Interviewer: What is the target?

Designer: Ribonuclease Z from Gammaproteobacteria, possibly just one domain of it.

Interviewer: The target sequence is MGLKIASHVKDISYTSVQPVLVYQDQEMKITALGIPHGDVPCLAYRIETAQGTIVISADQNGSNRAFIPFAKGADILVMPLAIDENADKGSKFMHAAPDVVGKVAAEINPKVLVLNHFMGKGLRLKDQSVNIVKQYYHGQVYTSRDLSCFPDFISQ

The starting 64-residue minibinder is MSSEERPIQFLIPILIELLRSFGNKDEAEEAIKEVQENIKKGNPPPLFKALIKAVLNYVARESQ

Where does it sit?

Designer: Its first and third helices lie across largely hydrophobic target strands and nearby loops. The structures are computed rather than measured, and every effect on binding reflects a prediction model's judgment of the interface.

Interviewer: Binder S3, in helix 1, has no steady contact. How do you rate S3M?

Designer: Neutral for binding, most likely. Methionine only grazes target L21, so the starting design stays.

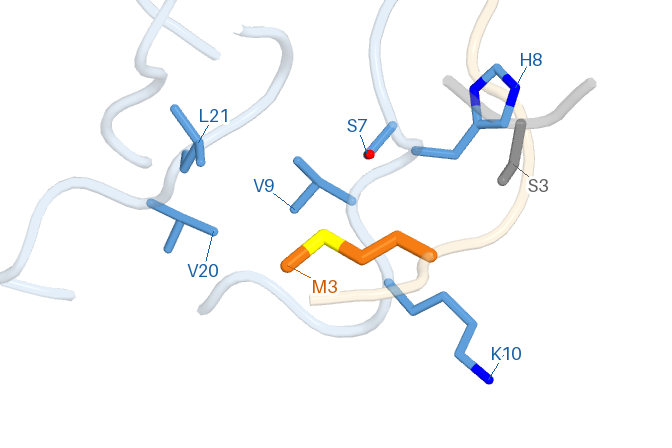
S3M near target L21, with the old side chain gray, the new one orange and target residues blue. Only one of the repeated predictions is pictured each time, with dashes for its possible hydrogen bonds; some don't hold up in repeat predictions, and the text doesn't count them.

Interviewer: Binder P7, in helix 1, rests against target V22. What do you predict for P7I?

Designer: Probably stronger engagement, making this the running best. Isoleucine keeps V22 and reaches target Y45, plausibly burying more hydrophobic surface.

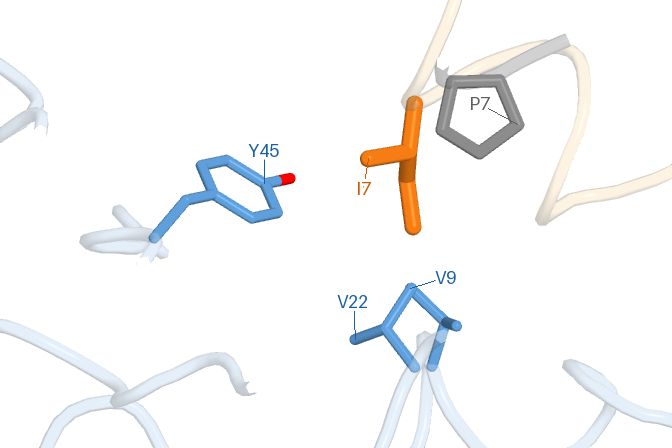
P7I with target V9, V22 and Y45.

Interviewer: Binder L18 touches target V78 and V114, while F48, in helix 3, touches target M28 and I30. What is your estimate for L18W with F48Y?

Designer: The pair likely impairs binding severely, and is dropped. The model cannot place this candidate reliably. Crowding is possible, but neither edit is isolated.

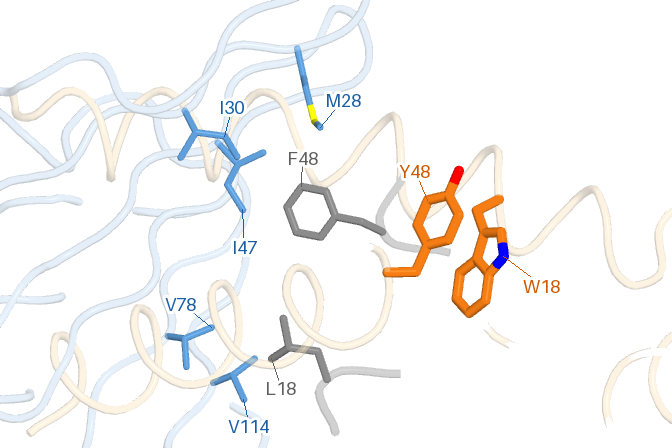
L18W and F48Y overlaid on the earlier pose, with target M28, I30, V78 and V114.

Interviewer: Binder E4 leans on target Y23. Is binding impaired by E4Q?

Designer: No, it's predicted to be preserved. Glutamine hydrogen-bonds to the backbone of target V22, without evident benefit. The running best stands.

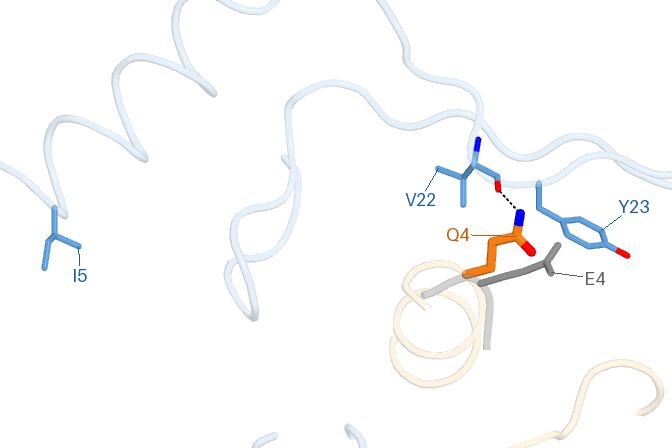
E4Q with target V22 and Y23.

Interviewer: How would you rate L18K, at the binder position facing target V78 and V114?

Designer: Very harmful, most likely, so leucine stays. No dependable binding arrangement emerges, presumably because burying a charge against valines is costly.

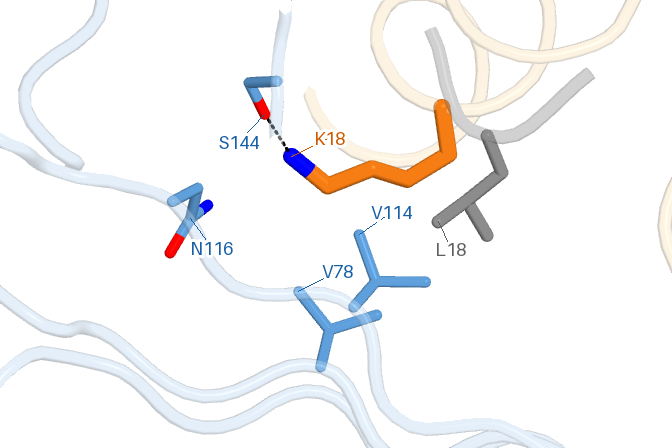
L18K with target V78 and V114.

Interviewer: Binder I7 touches target V22 and Y45, E17 touches L147, and V55 touches I54. What follows from I7Y, E17Q and V55F together?

Designer: Probably much weaker engagement, and all are discarded. The placement becomes too uncertain to read contacts or single out an edit.

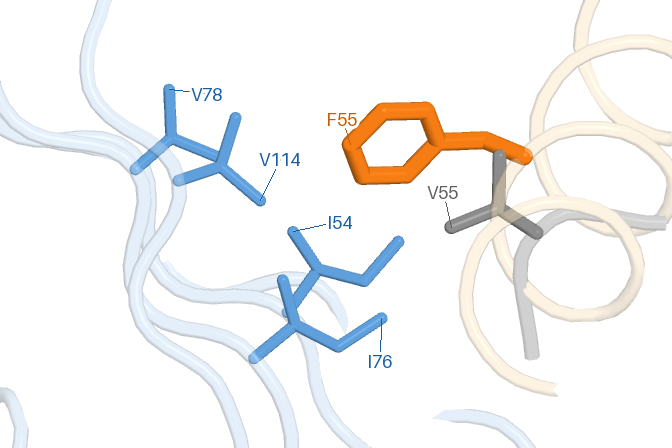
V55F with target I54, I76, V78 and V114.

Interviewer: Binder E4 meets target Y23, F48 meets M28 and I30, and E62 skims Y142. Your estimate for E4S, F48R and E62K?

Designer: They likely impair binding, so the running best holds. Serine hydrogen-bonds to target V22's backbone and lysine brushes Q140, but arginine finds no steady partner. Lost hydrophobic packing at 48 could explain it, though the edits come together.

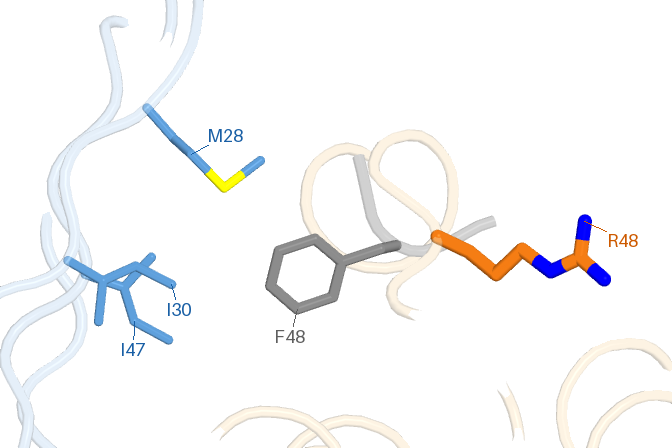
F48R with target M28, I30 and I47.

Interviewer: Binder L56, in helix 3, lies against target T49, Q51, G52 and I54. Does L56F impair binding?

Designer: Not at all; predicted binding is enhanced, and we keep it. The ring gives up T49 but reaches target D75 and I76, apparently covering this patch better.

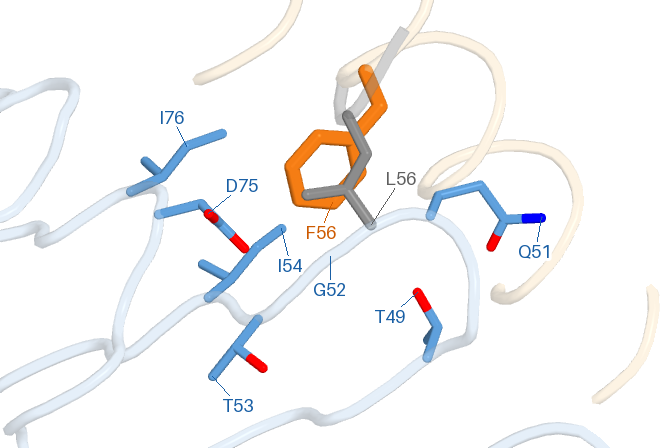
L56F with target Q51, G52, I54, D75 and I76.

Interviewer: Binder F10 contacts target Y45 and F153, P45 contacts Y23, and F48 contacts M28, I30 and I47. Rate F10Y, P45A and F48L.

Designer: Beneficial, most likely, and all carry forward. Tyrosine and alanine keep their partners, leucine retains only M28, and binder L11 gains target I47. The helices may settle together better, but no single edit earns the credit.

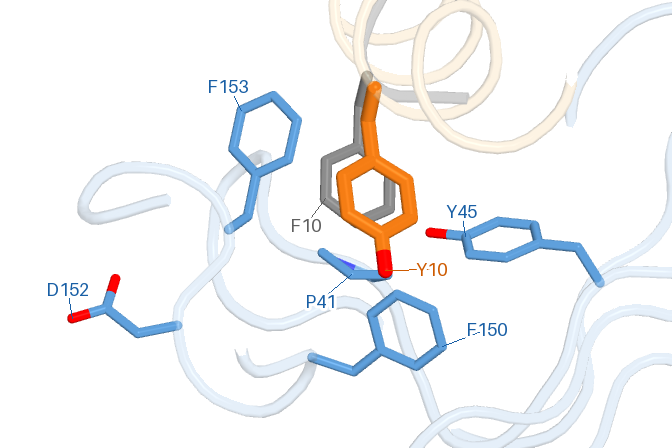
F10Y with target Y45, F150 and F153.

Interviewer: Binder F56 spans target Q51, G52, I54, D75 and I76. What do you expect from F56W?

Designer: Probably far weaker engagement, so phenylalanine stays. Tryptophan keeps those partners and adds target T53, but binder I52 loses target I54. The larger ring may disturb neighboring packing, though the contacts hardly explain so large a drop.

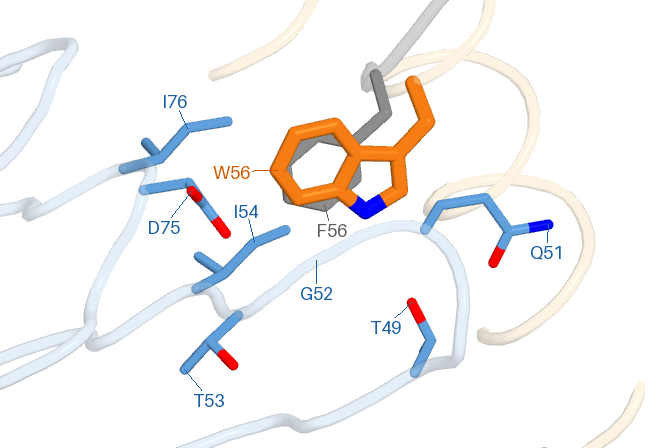
F56W with target G52, T53, I54 and I76.

Interviewer: Binder F22 sits against target I76, V112, V114 and Y142. Does F22M improve, impair or maintain binding?

Designer: It likely maintains it, leaving the running best unchanged. Methionine keeps only Y142, but binder S21 picks up target S144 and binder V59 picks up V112, perhaps compensating.

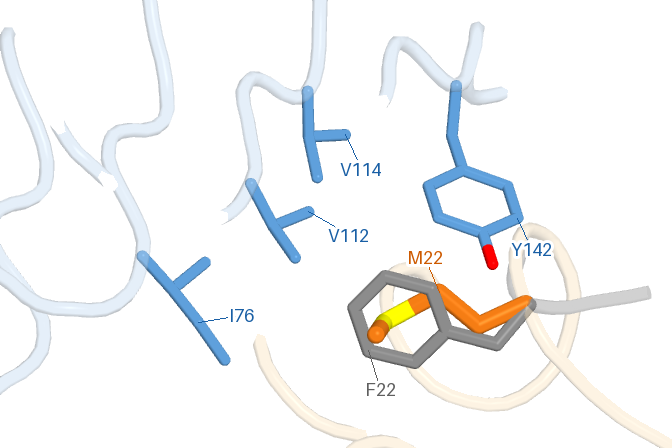
F22M with target I76, V112, V114 and Y142.

Interviewer: Binder Q9 has no steady partner, L18 touches target I54, I76, V78 and V114, and S21 skims V114 and Y142 through S144. Is binding impaired by Q9Y, L18V and S21A?

Designer: No, it's enhanced in the prediction, giving a new running best. Tyrosine grazes target I154, valine keeps V114, and alanine still skims Y142 through S144. The binder shifts, and its Y58 now hydrogen-bonds and packs with target Y142. Smaller side chains may permit that shift, though their separate effects are unknown.

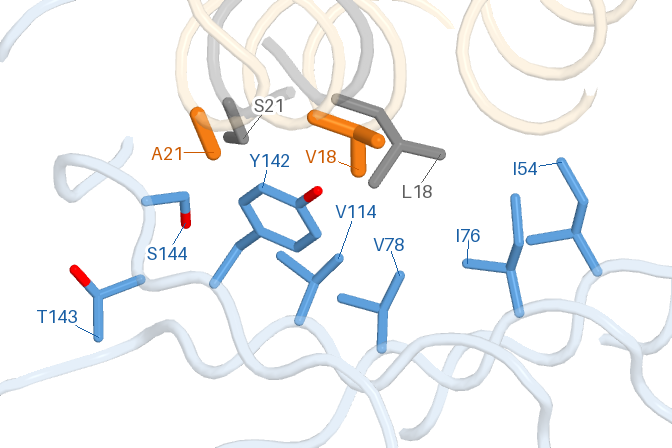
L18V and S21A with target V78, V114, Y142 and S144.

Interviewer: Binder V18 touches target V114, A21 brushes Y142 through S144, and F22 touches V112 and Y142. How do V18E, A21L and F22M rate?

Designer: Very harmful, most likely, and none is kept. Glutamate lies against target V78 and V114, leucine meets T143 and S144, and methionine retains only Y142. The binder moves and loses its Y58 hydrogen bond. A buried charge is one possible cause.

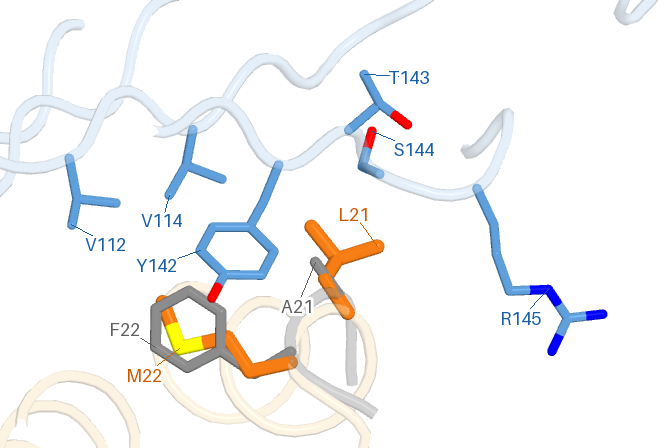
F22M and A21L with target V112, Y142, T143 and S144.

Interviewer: And your prediction for V18E alone, replacing the valine against target V114?

Designer: Probably much weaker engagement, so valine stays. Glutamate again meets target V78 and V114, and binder Y58 lets go of target Y142. This edit suffices for a large loss. As with lysine, the valines probably offer a charge nothing in return for shedding water.

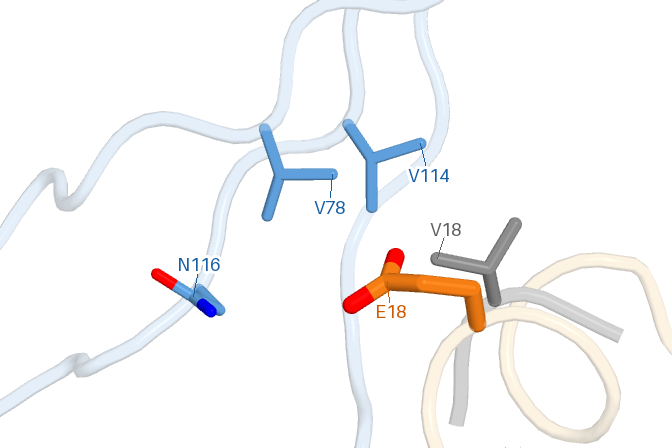
V18E with target V78, V114 and N116.

Interviewer: Binder E4 touches target Y23, and P13, in helix 1, touches F153. Your estimate for E4Q with P13A?

Designer: They likely improve binding, and both are adopted. Glutamine keeps Y23 and hydrogen-bonds to target V22's backbone. Alanine moves onto target L147 and F150, while binder I14 gains V78 and L147. E4Q looked neutral earlier, so removing a helix-kinking proline may matter more, but P13A is never tested alone.

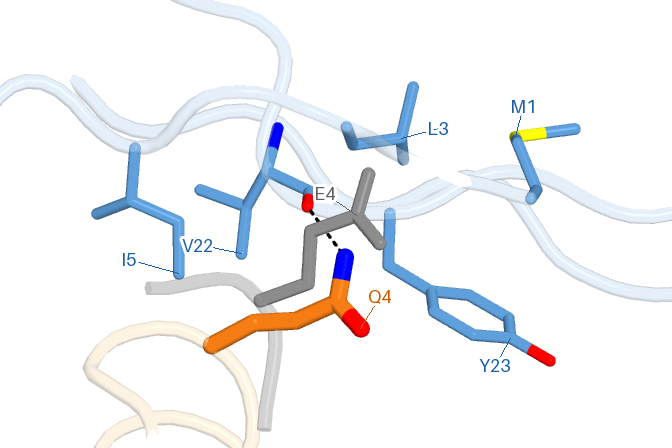
E4Q with target I5, V22 and Y23.

Interviewer: Binder A28, in helix 2, has no steady target contact. Is binding impaired by A28I?

Designer: No, it's expected to be preserved. Isoleucine finds no partner either, and some packing by binder A13 and I14 fades without evident cost. Alanine stays.

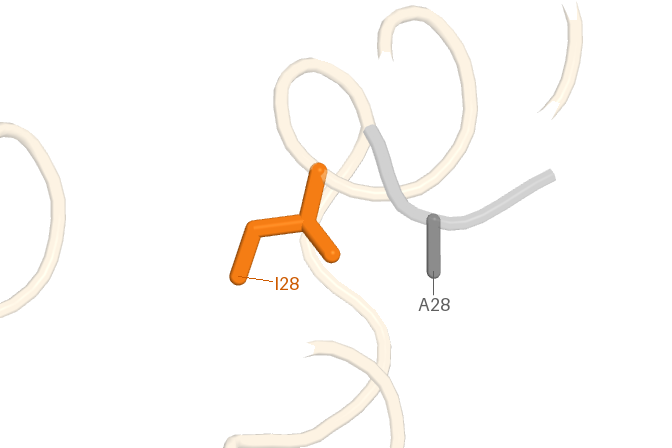
A28I, with no target residue close enough to draw.

Interviewer: Which candidate is best overall?

Designer: The one carrying E4Q, P7I, Q9Y, F10Y, P13A, L18V, S21A, P45A, F48L and L56F. Its interface is confidently modelled, and its predicted binding is far better than the start's.

Its sequence is MSSQERIIYYLIAILIEVLRAFGNKDEAEEAIKEVQENIKKGNPAPLLKALIKAVFNYVARESQ

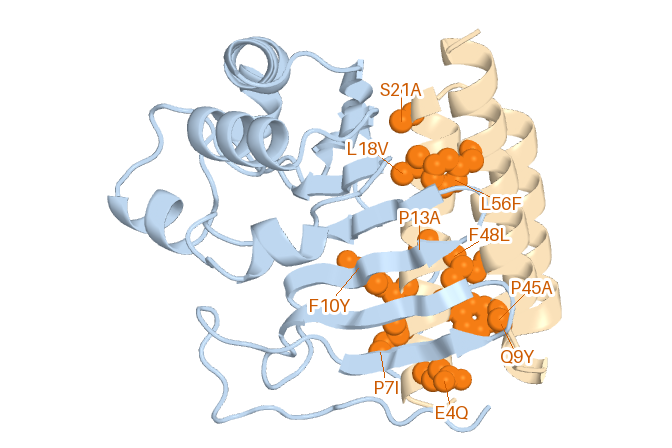
The final complex, with the target pale blue, the binder pale orange and changed side chains as orange spheres.

Interviewer: So what does this target want from a binder?

Designer: The predictions favor broad hydrophobic coverage with carefully sized side chains. In binder helix 1, they favor isoleucine at 7 against target V22 and Y45, aliphatic residues at 11 and 14 over the strands, and valine or leucine at 18 against V114. Position 22 accepts phenylalanine or methionine beside target Y142. Alanines at 13 and 21 are favored as parts of combined edits.

In helix 3, they favor phenylalanine at 56 over target I54 and I76, and a hydrophobic residue at 48 against M28. At the edges, binder K49 forms salt bridges with target D25 and E27, and binder Y58 hydrogen-bonds to target Y142, though neither position is varied.

They argue against either charge at 18, tryptophan at 56 and, less certainly, arginine at 48. Extra contacts help only where the side chain appears to fit.